# Substitutions in a nanobody against a Pseudomonas DUF2513 protein

The starting design was a 122-residue nanobody modelled against a mostly helical surface of a DUF2513 domain-containing protein from Pseudomonas.

Target sequence: MFRDLKLVKRVLIWLEENSPLSGVRRDELREGLLVTVSDSASFDYQLDLLTGGGFVRREPSLAGSDCFKLTWSGHDLLDRLNKES

Starting nanobody: EVQLVESGGRLVRTGGSLRLSCAASGRSISTFTMGWFRQAPGKEREVVAAIQAKYGEPWHADFVKGRFTISRDNAKNTVYLQMNSLKPEDTAVYYCAAAQYDPSSSGVYLYWGQGTQVTVSS

Here is the predicted structure of the unmutated complex.
Amino acid sequence: MFRDLKLVKRVLIWLEENSPLSGVRRDELREGLLVTVSDSASFDYQLDLLTGGGFVRREPSLAGSDCFKLTWSGHDLLDRLNKES
Amino acid sequence: EVQLVESGGRLVRTGGSLRLSCAASGRSISTFTMGWFRQAPGKEREVVAAIQAKYGEPWHADFVKGRFTISRDNAKNTVYLQMNSLKPEDTAVYYCAAAQYDPSSSGVYLYWGQGTQVTVSS
């Protein structure tokens, strides 16, 4: 699987626009971005890359699903991607 | 708390063009990711396109890429779907929806319009 900067940008925008204090659950992020079944593995891969790179922070939730939040570096990455558009 | 009304659906010939409108009232669409969906008789509802709120970042499903374009006009509180190179398989009821993230809800696209019928003839 490869980096998908278009999908990465959409993830970052969603987290900036829709980030409650507790973060956004993976399945709700997938639904909001309209990720299809065939694209679900690529979506998970991009989210793992973003998390491992420190652009997104994964936090545990009481519901047993992890929540995701944008980090400072994630905001900087989004700003850079918007500049290159 | 936001009401959505689709319009612009009609009969068009194969290869024709059509623009759908989704007028919102009650709240500004500037805070919502907006989406277009469609459902043909006897088929599952399909995602067509979405446009994110802050940067207006669009997304289009592969089966409409290059033919359909989502856009929005915040001043008119309206989302559009420009449909070009129409095919008979595009025949469906088209729905507009607004996404609101609510951790207490089981869904993300919580507000829906009534739909507008698009029919593409051979």

All structures and outcomes here were computed predictions, with no experiment behind them. Residues are numbered sequentially along each chain, without an antibody scheme.

In CDR2, Q52, Y55 and W59 lay along the target helix carrying R10 and I13, while K54 and E57 formed salt bridges with target E16 and K9, respectively. In CDR3, Y101, V108 and Y109 covered a patch including target N18, E28, E31 and G32. The nanobody's T33 and A99 rested on target W14, and framework residues F37, V47 and A50 gathered around target L34.

## Candidate 1: Y101H+G107I+V108N

Y101H+G107I+V108N, all in CDR3, was predicted to be very harmful. Y101 had hydrogen-bonded to target E28 and the G23 backbone, V108 had packed against target W14, E28, E31 and G32, and G107 had only grazed target E31. The variant could not be placed reliably, so its new contacts and each substitution's share of the damage were unknown. The starting sequence remained the working design.

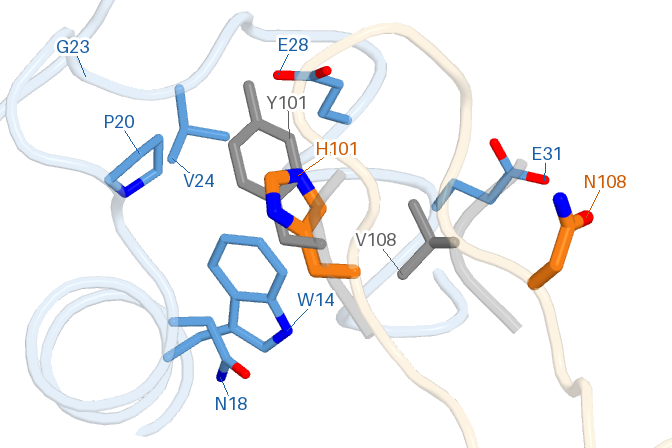
Y101H and V108N near target W14, N18, P20, G23, V24, E28 and E31, with old side chains gray, new ones orange and target residues blue. Only one of the repeated predictions is pictured each time, with dashes for its possible hydrogen bonds; the text goes by what most predictions agree on, which may be fewer bonds.

## Candidate 2: Y109V

The CDR3 substitution Y109V was predicted to be harmful. The tyrosine had lain against target G32 and L34 and hydrogen-bonded to the G32 backbone. No dependable pose emerged with valine, which probably lacked the reach for that packing and had no hydroxyl for the bond.

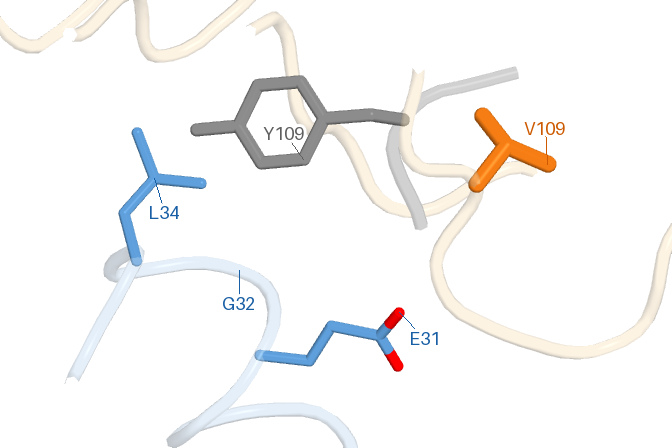
Y109V beside target E31, G32 and L34.

## Candidate 3: V108N

On its own, V108N was predicted to be very harmful. This CDR3 valine had fitted against target W14, E28, E31 and G32, whereas the variant's placement was uncertain. Asparagine is similar in size but polar, and burying its amide beside the tryptophan may have been costly. This substitution could have sufficed to spoil candidate 1, though that did not clear the other two.

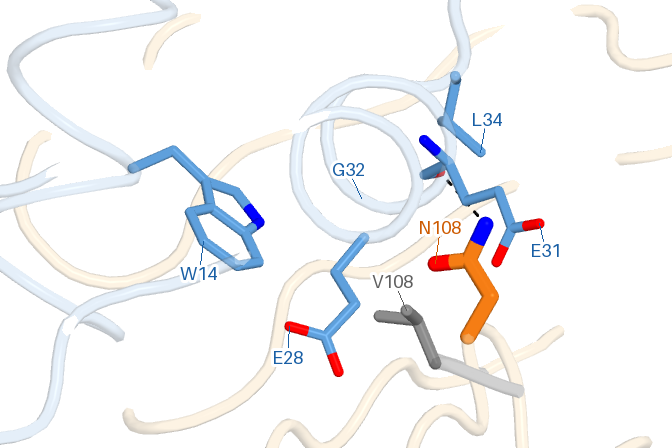
V108N among target W14, E28, E31, G32 and L34.

## Candidate 4: Y109F

Y109F, which removed only a hydroxyl from CDR3, came out as harmful in the prediction. Phenylalanine kept the ring that had touched target G32 and L34, yet gave no reliable pose. Since valine had also fared poorly, the hydrogen bond to the target G32 backbone, which neither side chain could make, probably mattered in this design.

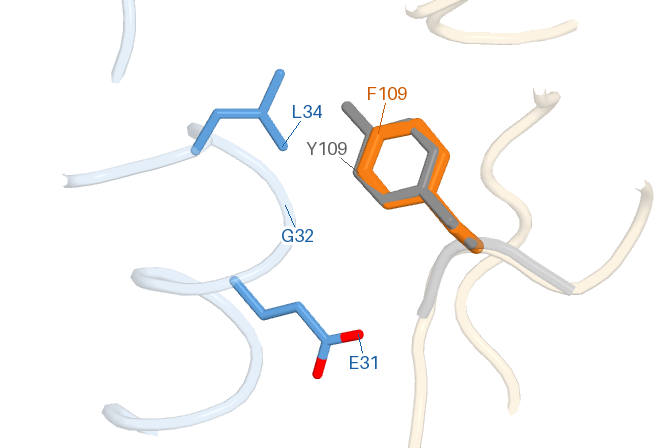
Y109F next to target E31, G32 and L34.

## Candidate 5: Y55A

Trimming CDR2 with Y55A was predicted to be harmful. The tyrosine had packed against target I13 and N82 and hydrogen-bonded to target E16. A methyl group could presumably replace neither role, although the modelled complex was too uncertain to show alanine's contacts.

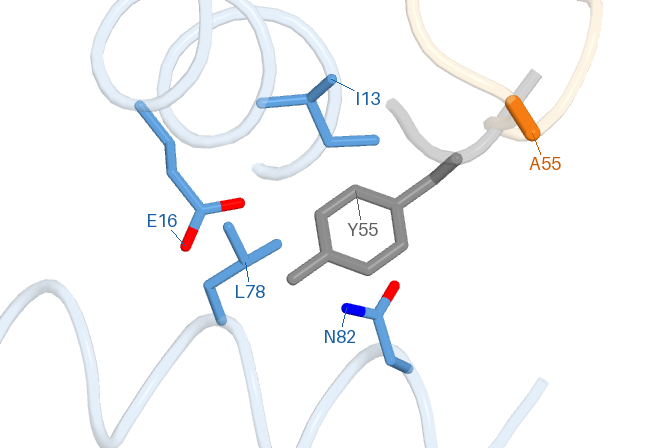
Y55A with target I13, E16, L78 and N82.

## Candidate 6: Q52L+E57F+V108T

The prediction marked Q52L+E57F+V108T as very harmful. In CDR2, leucine could not reproduce Q52's hydrogen bond to the target R10 backbone, and phenylalanine removed the charge that had paired E57 with target K9. In CDR3, threonine put a hydroxyl where V108 had met target W14. Any of these could have contributed, and there was no trustworthy pose to inspect.

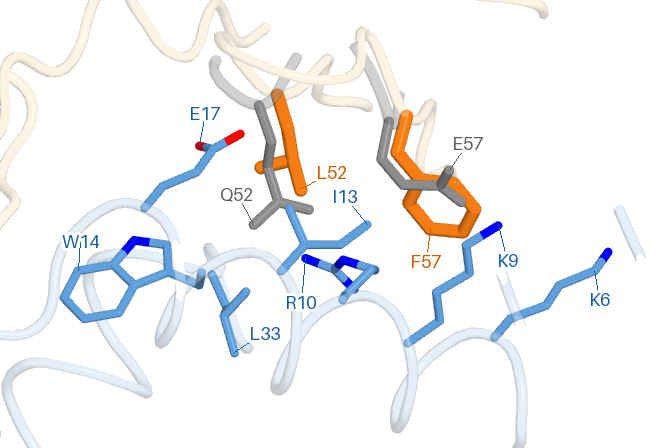
E57F and Q52L near target K6, K9, R10, I13, W14, E17 and L33.

## Candidate 7: Q52W

Q52W in CDR2 was predicted to be very harmful. Glutamine had sat against target R10 and I13 while bonding to the R10 backbone. The variant found no convincing placement, perhaps because a large, rigid indole could not fit so close to the helix.

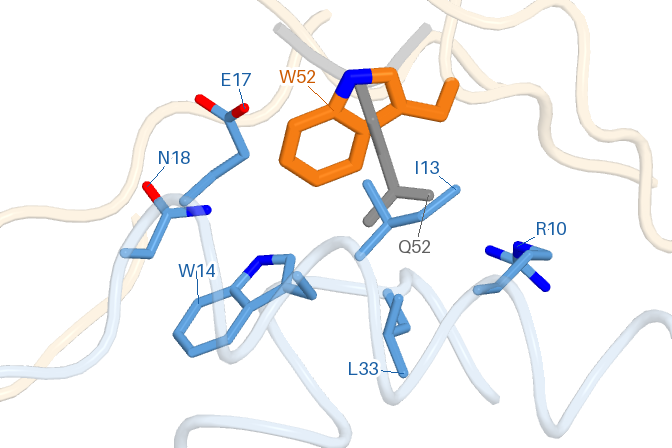
Q52W facing target R10, I13, W14, E17, N18 and L33.

## Candidate 8: A50L

A50L, at the start of CDR2, was predicted to be helpful and entered the working design. Alanine had touched only target L34; leucine kept that contact and also reached target R10. The longer nonpolar side chain plausibly filled spare room between them. Nearby, the nanobody's Q52 gained a hydrogen bond to target R10 and lost its packing against I13.

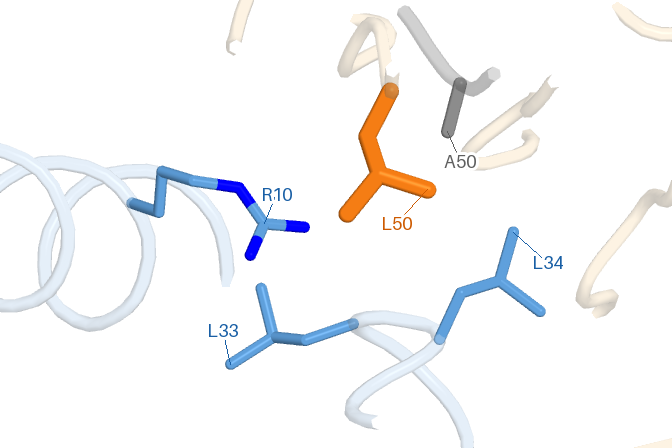
A50L beside target R10, L33 and L34.

## Candidate 9: P103Y

Added to the A50L design, P103Y was predicted to be harmful. The CDR3 proline had made no consistent contact, whereas tyrosine packed against target N18, S19 and P20 and hydrogen-bonded to the E17 and S19 backbones. The nanobody's Y55 also gained contact with target N82. However, backbone hydrogen bonds from S106 to target R25 and from G107 to target E28 disappeared. Losing the proline may have unsettled the loop enough to outweigh the gains.

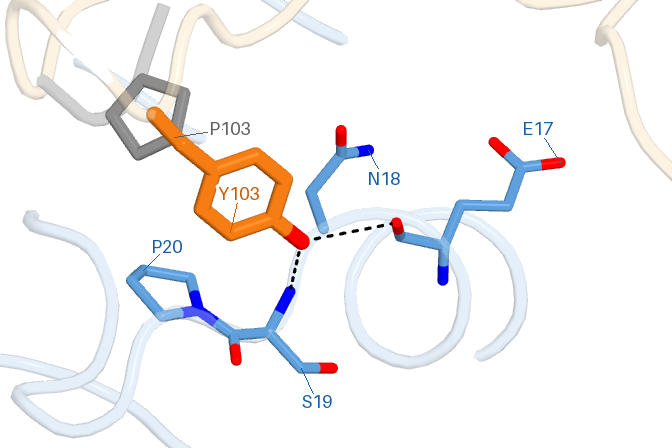
P103Y alongside target E17, N18, S19 and P20.

## Candidate 10: A97M

At the base of CDR3, A97M was predicted to be very harmful. Alanine had just brushed target L34, and with methionine the complex could not be modelled with confidence. The site may have had too little room for a long side chain, even a hydrophobic one.

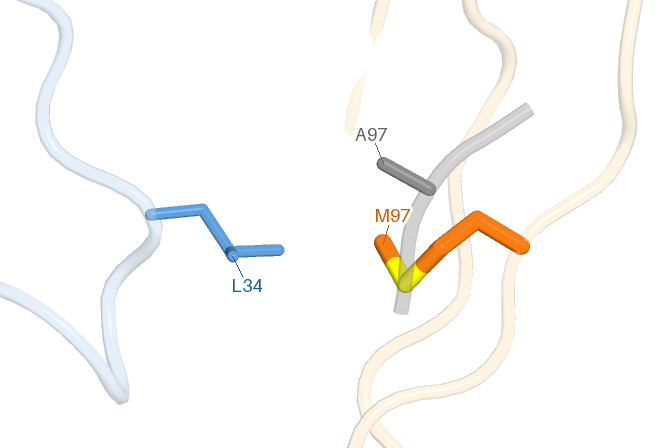
A97M near target L34.

## Candidate 11: Y101F

Y101F in CDR3 registered as harmful in the prediction. Phenylalanine preserved the packing against target W14, N18, V24 and E28 and added P20, but the nanobody's G107 lost its backbone hydrogen bond to target E28. Y101 had shown no hydrogen bond to the target in this working design, so its hydroxyl may have helped indirectly, by positioning the loop.

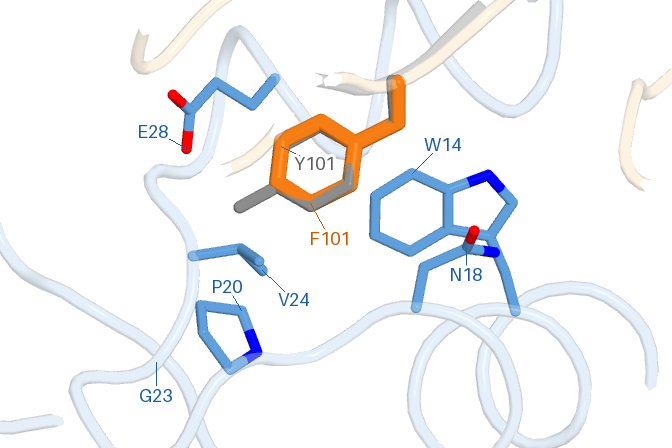
Y101F among target W14, N18, P20, G23, V24 and E28.

## Candidate 12: S106R

S106R was predicted to be very harmful. The backbone of this CDR3 serine had hydrogen-bonded to target R25. Arginine bonded to target S22 instead and brought its positive charge close to R25, while the bond from G107 to target E28 was lost. Charge repulsion and a displaced loop were a likely explanation.

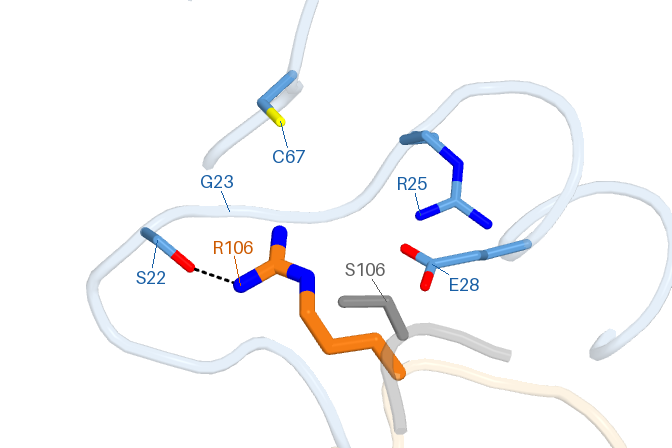
S106R with target S22, G23, R25, E28 and C67.

## Candidate 13: G56D

The CDR2 substitution G56D was predicted to be helpful, and it joined A50L in the working design. Neither glycine nor aspartate made lasting contact with the target, so the contacts did not explain the gain. An effect on the loop's shape was one possibility.

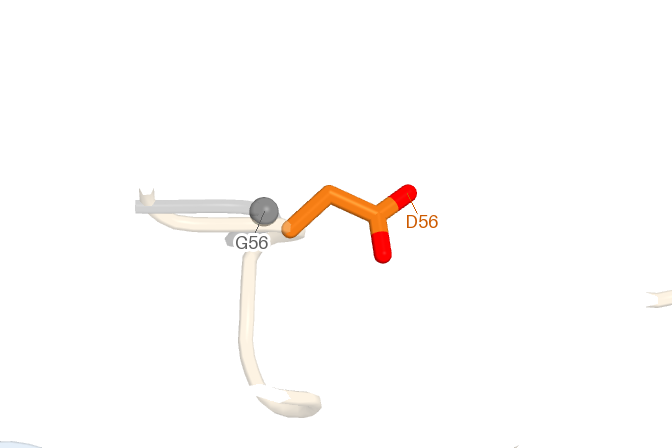
G56D, with no target residue close enough to be drawn.

## Candidate 14: A53R+W59E+L110T

Together, A53R+W59E+L110T was predicted to be very harmful. In CDR2, W59 had lain against target K6 and R10, and A53 had skimmed target E17; L110 in CDR3 had lightly touched target E31 and L34. Although the new charges looked complementary to their target neighbours, no reliable pose resulted. Losing tryptophan's broad face was a plausible cause, but it was not tested alone.

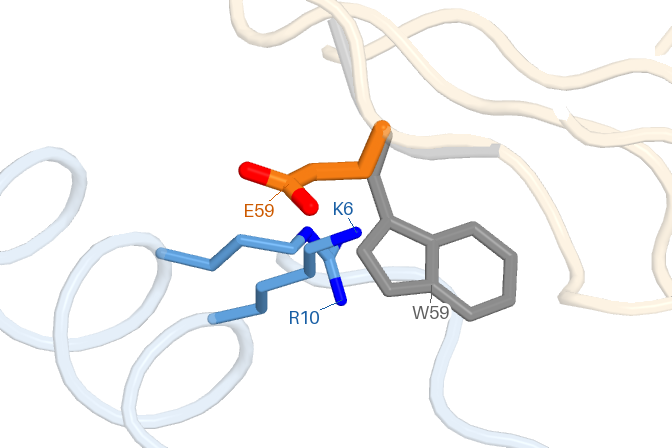
W59E near target K6 and R10, with the variant laid onto the earlier design's pose.

## Candidate 15: A53P+P103Y+S106G

A53P+P103Y+S106G came out as very harmful in the prediction. In this working design, A53 and S106 had made only marginal contact with the target, P103 had made no steady contact, and the variant's position was unresolved. Adding a proline to CDR2 while CDR3 lost one and gained a glycine may have altered both loops. P103Y had been unfavorable earlier, but its share here was unknown.

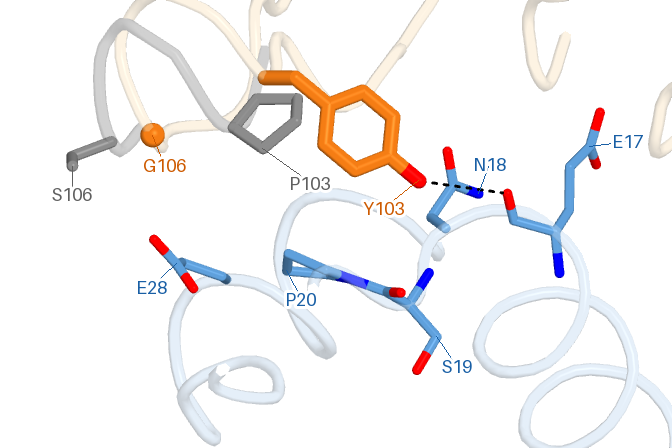
P103Y and S106G near target E17, N18, S19, P20 and E28.

## Candidate 16: Q52M

Q52M in CDR2 was predicted to be harmful. Glutamine had hydrogen-bonded to both the side chain and backbone of target R10. Methionine gave up those bonds, kept the packing against R10 and extended it to target I13, W14 and L33. In this setting, the added nonpolar contact apparently did not repay the loss.

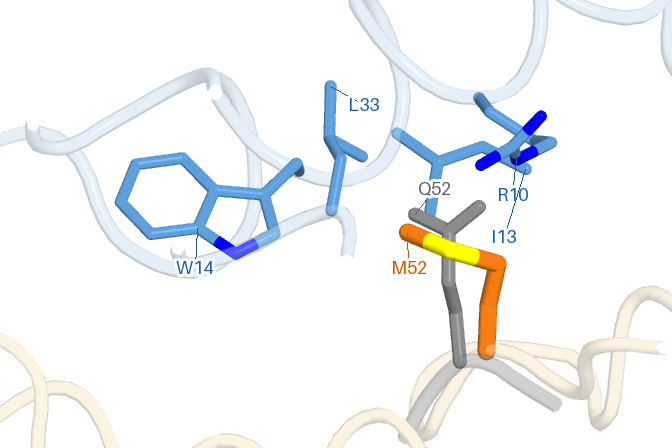
Q52M among target R10, I13, W14 and L33.

## Candidate 17: Q52M+P58K+G107K

Q52M+P58K+G107K was predicted to be helpful, and all three were carried forward. M52 again traded glutamine's hydrogen bonds for packing against target R10, I13, W14 and L33. Like the residues they replaced, K58 in CDR2 had no steady contact and K107 in CDR3 only grazed target E28.

Elsewhere, V108 gained a backbone hydrogen bond to target E28, K54 lost its backbone bond to target E17, and Y101 drew away from target P20 and V24. Because Q52M alone had been unfavorable, one or both lysines evidently changed the balance, perhaps through loop geometry.

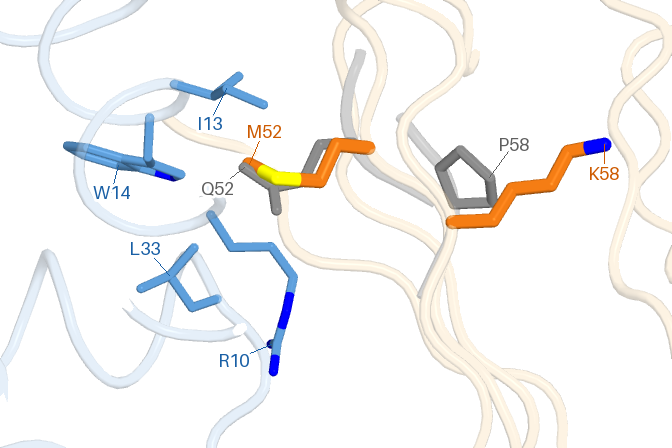
Q52M and P58K with target R10, I13, W14 and L33.

## The resulting design: A50L+Q52M+G56D+P58K+G107K

Candidate 17 was the best design overall, with a confidently modelled interface predicted to be far better than the starting one.

Final nanobody: EVQLVESGGRLVRTGGSLRLSCAASGRSISTFTMGWFRQAPGKEREVVALIMAKYDEKWHADFVKGRFTISRDNAKNTVYLQMNSLKPEDTAVYYCAAAQYDPSSSKVYLYWGQGTQVTVSS

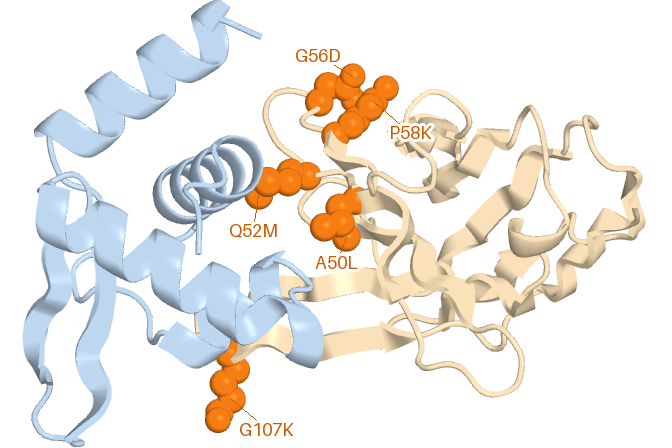
The whole final complex, with the target pale blue, the nanobody pale orange and side chains that differ from the start as orange spheres.

## What the target wanted from a binder

The predictions favored nonpolar packing around target I13, W14, L33 and L34, bordered by polar partners. In the final nanobody, T33, F37, L50, A97 and A99 surrounded target L34, with leucine preferred over alanine at 50 but alanine over methionine at 97. Along the target helix from K6 to E17, the favored design kept aromatic Y55 and W59, with K54 and E57 meeting opposite charges. Nanobody position 52 suited glutamine, or methionine when accompanied by P58K+G107K, and position 56 favored aspartate without steady contact.

In CDR3, the predictions favored tyrosine at 101, proline at 103 and nonpolar valine at 108. Tyrosine was also preferred at 109 in the starting design, although it was not among the final contacts. They argued against tryptophan at 52, asparagine at 108, arginine at 106 near target R25, and cutting Y55 back to alanine. Extra side-chain contacts were a poor trade when CDR3 lost its backbone hydrogen bonding to target E28.